# Reshaping an antibody Fv against glutamate decarboxylase

How can a binder cover a surface where charged side chains lie among leucines and exposed backbone? Burying nonpolar groups pays, but polar groups stripped of water need new partners. That is the challenge of this site on a glutamate decarboxylase from a Bacillota bacterium, whose sequence here may represent a single domain.

Target: MWKVIYIAPSIHVAKRLKELLTAEGLLVTERALGGGETVSHGPIELLVPKSEAAEAHEILNRMLCSQAMGVRPRG

Starting Fv: VH: QVQLQQSGPELVKPGASVKISCKASGYNVTKYAMNWVKQRPGQGLEWIGRIYYGSGVKNYSEKFKGKATLTADKSSSTAYMHLSSLTSVDSAVYFCARFARSEPDHDDDTYWGQGTSVTVSS VL: DILLTQSPAILSVSPGERVSLSCRASQSIEKDLHWYQQRTNGSPRPLIKYASTLESGIPSRFSGSGSGTDFTLNINSVESEDIADYFCQQNDDSPFTFGAGTKLELK

Predicted complex (target, then binder):
Amino acid sequence: MWKVIYIAPSIHVAKRLKELLTAEGLLVTERALGGGETVSHGPIELLVPKSEAAEAHEILNRMLCSQAMGVRPRG
Amino acid sequence: QVQLQQSGPELVKPGASVKISCKASGYNVTKYAMNWVKQRPGQGLEWIGRIYYGSGVKNYSEKFKGKATLTADKSSSTAYMHLSSLTSVDSAVYFCARFARSEPDHDDDTYWGQGTSVTVSS
Amino acid sequence: DILLTQSPAILSVSPGERVSLSCRASQSIEKDLHWYQQRTNGSPRPLIKYASTLESGIPSRFSGSGSGTDFTLNINSVESEDIADYFCQQNDDSPFTFGAGTKLELK
């Protein structure tokens, strides 16, 4: 079973996060949010296996806090 | 070729601690978690937990929280399991393993170490 | 925790026989069921991943089937080298769990 762990705002962010998460040992796949059509500018779901979800959340949280992907929180 | 080479057997007294190593070769360790499994005669196989090399993130079976501590060193491709406050029920063979993930695709075969025997003598 | 129940506990066979080993899960694990062979004093040898996919280098006489809660390992024509213990494992949810095993022995 696959679990959504993040909804990326764009395909660019999705591809970058997938690359970083995969490099950390997670199995990651993408799914376009909004049905069966690929929308190149819409949000993209990142999914991992259910058994990896807890670790995936922890790894992702560490990445976002360290700003490893170059995305900054809006303040 | 993927290999998981574990440290040698341990004979220890009750109350002692032991640290078991598992050196991986033949693949990029940061792309996979390392799992640890206990096997007692007559008790079967029990999953202890797993660790991710890059992040150091860990997940433990509830039964082994407080007993086992997992660490990893990605620069030496070596994972470690520390077992504390040993008693006779901790006498077992301990394995490291890289499990196949949810997809059967590409380079995702399962590999086990040769096992490390720990004997707690009274 | 997801309980895996294997049956039979012991199976006595002659070379050339077709055998089926059962593994039942206490809840659906989809196809996250894996099979191992373990000989005396050996490490678990991976046989089948994801219910039905052969691990690399495993002979085609081994096959697996099932999904959900009911899974089967088949050996089409048993060879003497197949005498061992066989375990199922689930990776659907933590903690990962193993069946108690089936001992395959010669008559």
């Amino acid at each position: 079973m696959w679990k959504v762990i993040y909804i990326a705002p764009s395909i660019h962010v999705a591809k970058r996060l997938k690359e970083l998460l995969t490099a950390e040992g997670l199995l990651v796949t993408e799914r376009a949010l909004g049905g069966g059509e690929t929308v190149s500018h819409g949000p993209i779901e990142l999914l991992v296996p259910k058994s990896e979800a807890a670790e995936a959340h922890e790894i992702l949280n560490r990445m976002l806090c360290s700003q490893a992907m170059g995305v900054r929180p809006r303040g | 070729q993927v290999q998981l080479q574990q440290s040698g057997p341990e004979l220890v007294k009750p109350g002692a601690s032991v640290k078991i190593s598992c050196k991986a070769s033949g693949y990029n360790v940061t792309k996979y978690a390392m799992n640890w499994v206990k096997q007692r005669p007559g008790q079967g196989l029990e999953w202890i937990g797993r660790i991710y090399y890059g992040s150091g993130v860990k997940n433990y079976s509830e039964k082994f929280k407080g007993k086992a501590t997992l660490t990893a060193d990605k620069s030496s491709s070596t994972a470690y399991m520390h077992l504390s406050s040993l008693t006779s029920v901790d006498s077992a063979v301990y394995f490291c393993a890289r499990f196949a993930r949810s997809e059967p695709d590409h380079d995702d075969d399962t590999y086990w170490g040769q096992g490390t025997s720990v004997t707690v003598s009274s | 925790d997801i309980l895996l129940t294997q049956s039979p506990a012991i199976l006595s066979v002659s070379p050339g026989e077709r055998v089926s080993l059962s593994c039942r899960a206490s809840q659906s694990i989809e196809k996250d069921l894996h099979w191992y062979q373990q000989r005396t004093n050996g490490s678990p040898r991976p046989l089948i991943k994801y219910a039905s996919t052969l691990e690399s280098g495993i002979p085609s006489r081994f096959s697996g089937s099932g999904s959900g809660t009911d899974f089967t390992l088949n050996i089409n024509s048993v060879e003497s080298e197949d005498i061992a213990d066989y375990f199922c494992q689930q990776n659907d949810d933590s903690p990962f769990t193993f069946g108690a095993g089936t001992k395959l022995e010669l008559k």

All structures and binding outcomes here are computed estimates, and none has been measured. Numbering is sequential along each chain. Binder residues carry VH or VL, and all others are the target's. Each step alters the template, the best design so far.

## VH G56D and VH R101Y

Problem: VH G56 grazes R62, and VH R101 rests against L27. Do these changes reduce predicted affinity?

Solution: Yes, sharply, and the template stays. No reliable bound arrangement emerges, so contacts cannot explain the loss or assign it to either change.

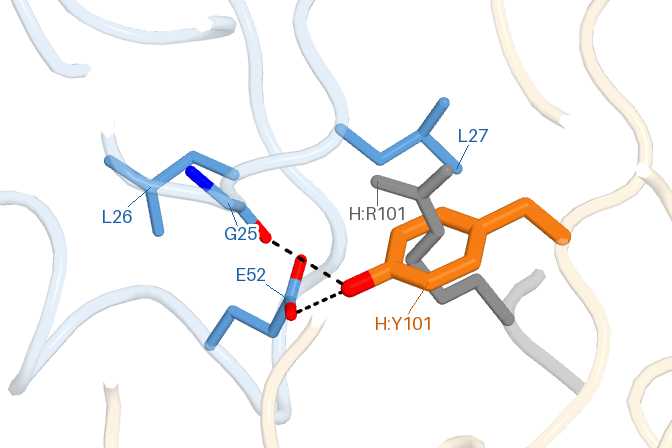
VH R101Y near G25, L26, L27 and E52, with the old side chain gray, the new one orange and target residues blue. Here and below, any dashes link polar atoms that lie close in one sampled model; the discussion ignores those that don't recur across predictions.

## VH Y52S

Problem: VH Y52 lies against G25, L26 and E55. Does serine weaken or strengthen the modelled association?

Solution: It weakens it greatly and is dropped. The complex cannot be modelled with confidence, probably because serine is too small to replace the ring's broad contact.

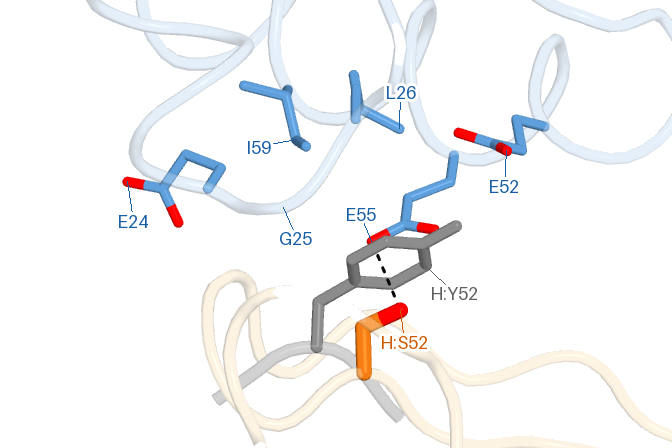
VH Y52S near G25, L26 and E55.

## VH G56N

Problem: VH G56 only brushes R62. Is asparagine predicted to make the binder stickier?

Solution: No, likely unchanged, so glycine stays. Asparagine also just brushes R62, apparently adding little. Elsewhere, VH Y52 gains a hydrogen bond to E52, while VL E30 loses its packing against M1.

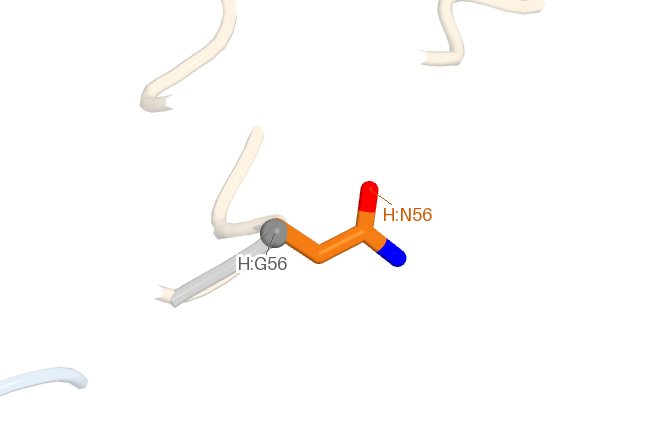
VH G56N, with no target residue close enough to draw.

## VH A33P and VH S102R

Problem: VH A33 has no steady target contact, and VH S102 leans on P49. Does predicted binding get worse or better?

Solution: Better, and this becomes the template. The proline skims G25, and the arginine skims M1, W2 and L27. VH E103 leaves W2, but VH Y52 hydrogen-bonds to E52, and VH R101 gains a salt bridge to E52 and a hydrogen bond to the G25 backbone. The pair may help indirectly by positioning these neighbors.

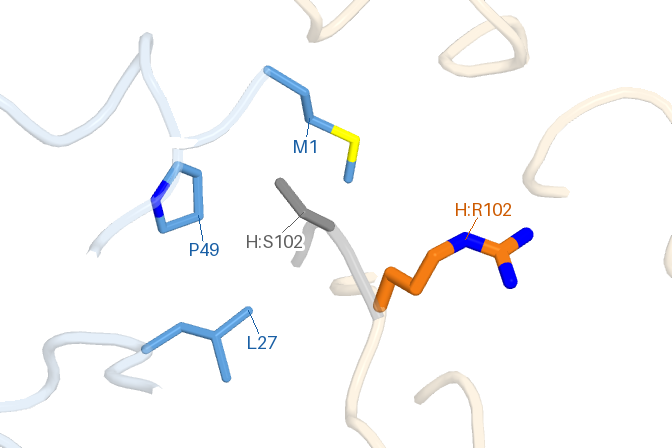
VH S102R near M1, L27 and P49.

## VH R101W and VL D93S

Problem: VH R101 engages G25, L27 and E52, while VL D93 forms a salt bridge with K50. Do these changes lower computed affinity?

Solution: Yes, by a large margin, and both are discarded. Tryptophan lies against L27 and E52 without arginine's polar bonds, and serine offers K50 only a hydrogen bond. Losing two salt bridges is the likely cost.

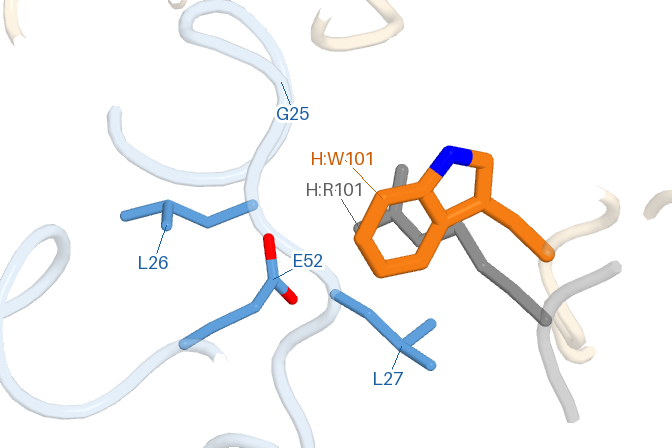
VH R101W near G25, L27 and E52.

## VL S94D

Problem: VL S94 has a glancing contact with S51. Does aspartate weaken or strengthen the predicted association?

Solution: It does neither, and serine stays. The new negative charge sits near E55, VH N59 loses its hydrogen bond to E55, and VH R50 stops packing against E52. These contacts do not explain why no penalty appears.

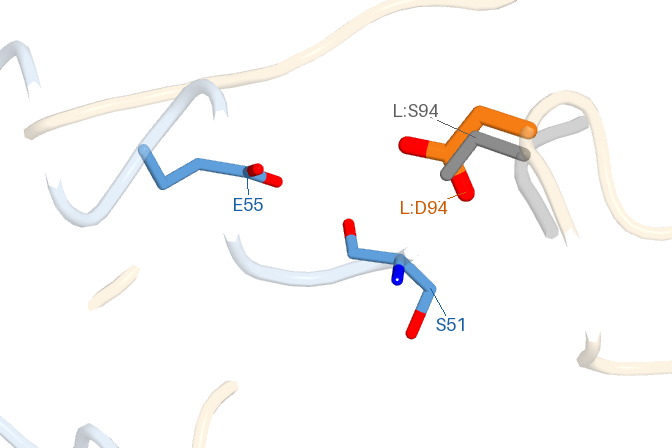
VL S94D near S51 and E55.

## VH Y32I and VH Y52F

Problem: VH Y32 grazes G25. VH Y52 covers G25, L26, E55 and I59 and hydrogen-bonds to E52. Is this variant expected to be stickier?

Solution: No, about the same, and the template stands. Isoleucine still grazes G25, and phenylalanine keeps the packing without the hydrogen bond. The ring seems to matter more than its hydroxyl.

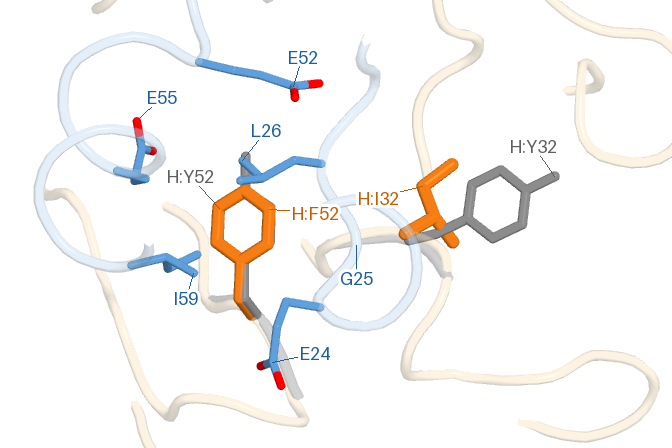
VH Y52F and VH Y32I, with G25, L26, E52, E55 and I59.

## VH R50H and VL D92Y

Problem: VH R50 hydrogen-bonds to the S51 backbone, contacts E52 and forms a salt bridge with E55. VL D92 lightly meets M1, K50 and S51. Does modelled binding get worse or better?

Solution: Worse, so neither is kept. Histidine contacts and hydrogen-bonds to E55 alone, and tyrosine settles against M1. Shorter and mostly uncharged, histidine probably cannot do arginine's job, though the tyrosine may contribute to the loss.

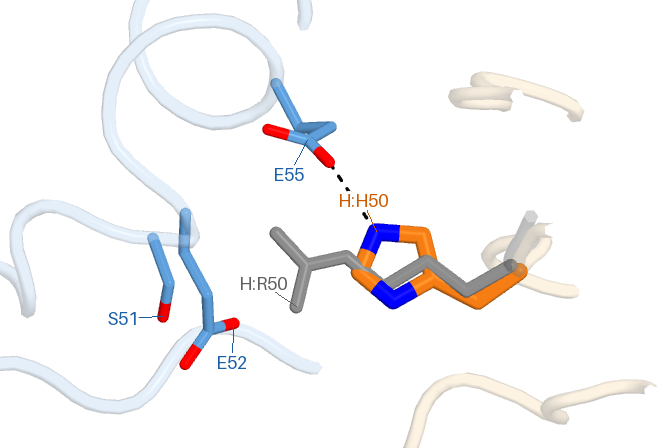
VH R50H near S51, E52 and E55.

## VH G54N

Problem: VH G54 is just within reach of E24. Does asparagine reduce predicted affinity?

Solution: No, it raises it and joins the template. Asparagine lies against E24 and hydrogen-bonds to it, while VH S55 gives up its backbone bond to that residue. An amide suits a glutamate, and the added contact plausibly outweighs the lost bond.

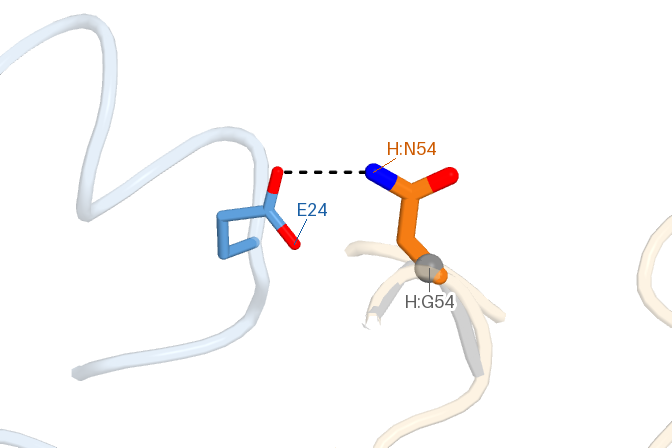
VH G54N beside E24.

## VH R50N and VH N59R

Problem: VH R50 engages S51, E52 and E55, and VH N59 hydrogen-bonds to E55. Does exchanging them weaken or strengthen the computed association?

Solution: It weakens it, and the template stays. VH R59 forms a salt bridge with E55 and VL D92 gains a backbone bond to S51, but VH N50 hardly reaches E55. A charge partner for E55 seems insufficient without the original arginine's other contacts.

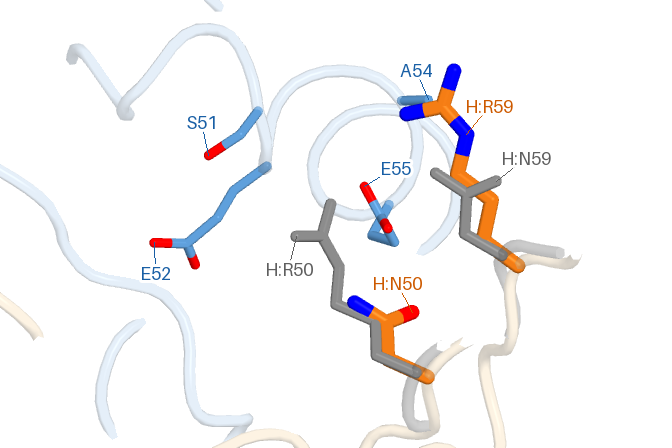
VH R50N and VH N59R near S51, E52 and E55.

## VH V57T and VH R101L

Problem: VH V57 nestles against E55, E58 and I59, and VH R101 engages G25, L27 and E52. Are these changes predicted to make the binder stickier?

Solution: No, far less sticky, and both are dropped. Threonine loses E58 and hydrogen-bonds to R62, while the VH S55 backbone bond shifts from R62 to E24. Leucine only skims L27 and E52. The missing arginine bonds are the likelier cause, though threonine is not tested alone.

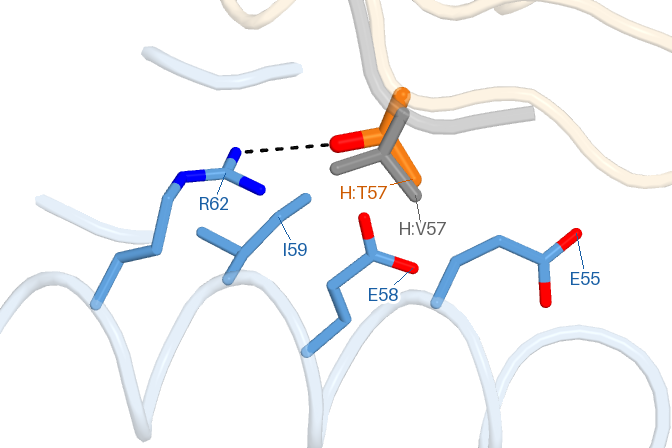
VH V57T near E55, E58, I59 and R62.

## VH Y52R and VH R101V

Problem: VH Y52 covers G25, L26 and E55, and both it and VH R101 bond to E52. Does predicted binding get worse or better?

Solution: Much worse, so the template holds. The new arginine forms salt bridges with E52 and E55 and hydrogen-bonds to the E24 backbone, but valine makes no steady contact. Backbone bonds from VH T30 to G25 and VL N91 to S51 also vanish. The new charge pairs apparently cannot make up for losing both original side chains.

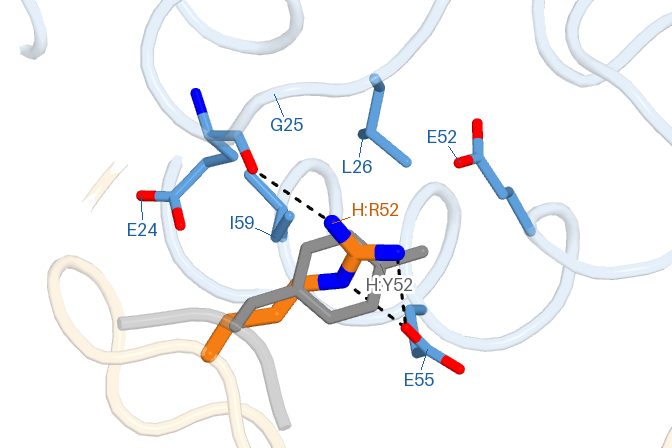
VH Y52R near E24, L26, E52 and E55.

## VH R50F and VH Y52F

Problem: VH R50 bonds to S51 and E55, and VH Y52 to E52. Do two phenylalanines reduce modelled affinity?

Solution: Yes, greatly, and neither is kept. VH F52 preserves the ring contacts, while VH F50 merely rests against E55. Since VH Y52F was tolerated in an earlier pair, suspicion falls on replacing the arginine with a ring that cannot balance the glutamate's charge.

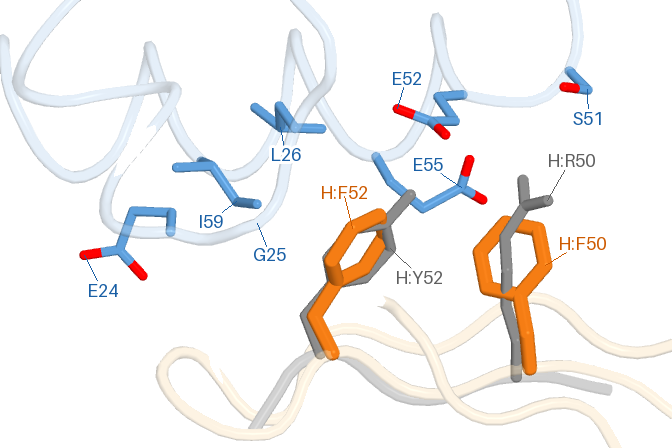
VH Y52F and VH R50F near L26, S51, E52 and E55.

## VH T30Q and VH R101W

Problem: VH T30 shares a backbone hydrogen bond with G25, and VH R101 engages G25, L27 and E52. Does this variant weaken or strengthen the predicted association?

Solution: It weakens it and is set aside. Glutamine keeps the backbone bond, but tryptophan retains only L27. Losing arginine's polar bonds probably explains the decline, as every variant lacking VH R101 fares worse, though always alongside a second change.

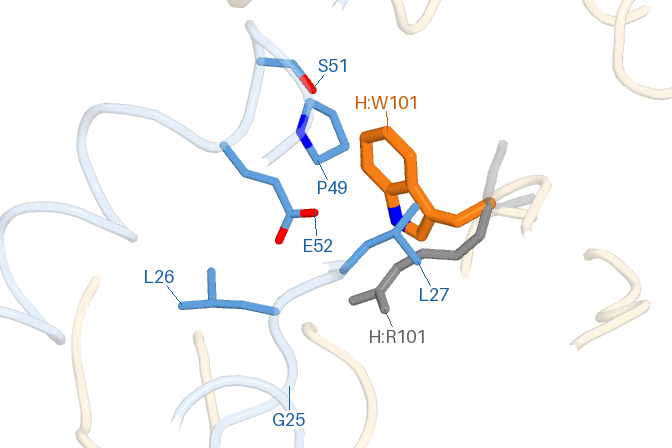
VH R101W near G25, L27 and E52.

## VH N59H and VL N91S

Problem: VH N59 contacts and hydrogen-bonds to E55, and the VL N91 backbone bonds to S51. Are these changes expected to make the binder stickier?

Solution: Yes, likely stickier, and both enter the template. Histidine keeps both interactions with E55, while serine only brushes S51. VL D92 gains a hydrogen bond to the M1 backbone, and VH S55 leaves I59. These shifts do not clearly explain the gain, and neither change can take sole credit.

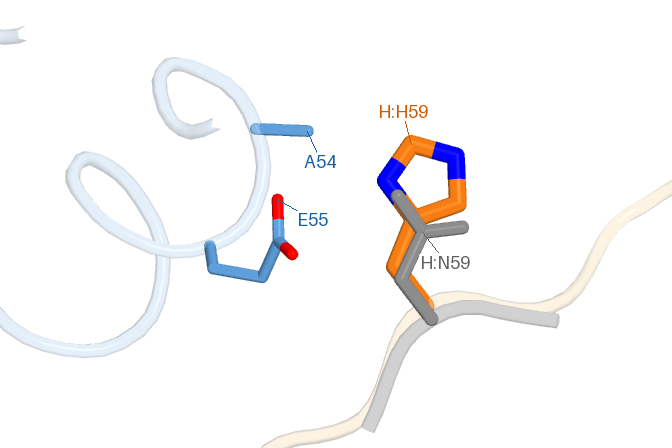
VH N59H near A54 and E55.

## What this target wants

The best design carries VH A33P, VH G54N, VH N59H, VH S102R and VL N91S. It is predicted to bind far better than the start, with a confidently modelled interface.

Final Fv: VH: QVQLQQSGPELVKPGASVKISCKASGYNVTKYPMNWVKQRPGQGLEWIGRIYYNSGVKHYSEKFKGKATLTADKSSSTAYMHLSSLTSVDSAVYFCARFARREPDHDDDTYWGQGTSVTVSS VL: DILLTQSPAILSVSPGERVSLSCRASQSIEKDLHWYQQRTNGSPRPLIKYASTLESGIPSRFSGSGSGTDFTLNINSVESEDIADYFCQQSDDSPFTFGAGTKLELK

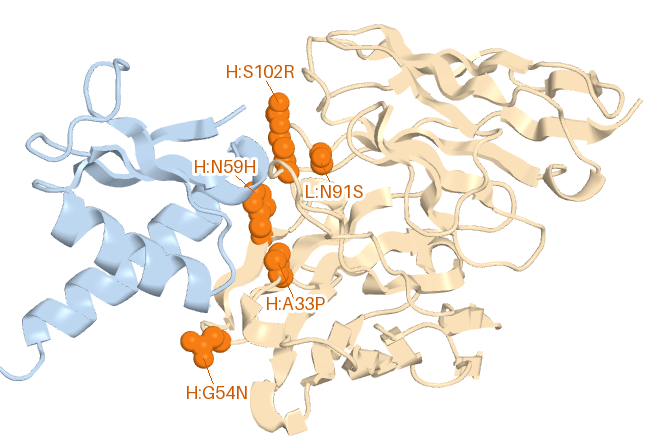
The final complex, with the target pale blue, the binder pale orange and changed side chains as orange spheres.

The predictions favor arginines at VH 50 and VH 101, each pairing with a helix glutamate (E55 and E52, respectively) while bonding to target backbone. They favor an aromatic ring at VH 52, over G25 and L26, whose hydroxyl appears optional. Hydrogen-bonding side chains suit the nearby acids: asparagine at VH 54 for E24, and histidine at VH 59 for E55. VH V57 against I59 and VL D93 opposite K50 are worth retaining, though neither is tested alone.

The same predictions argue against shrinking VH Y52 to serine, trading either central arginine for a hydrophobic or shorter side chain, or expecting a salt bridge from another position to replace one.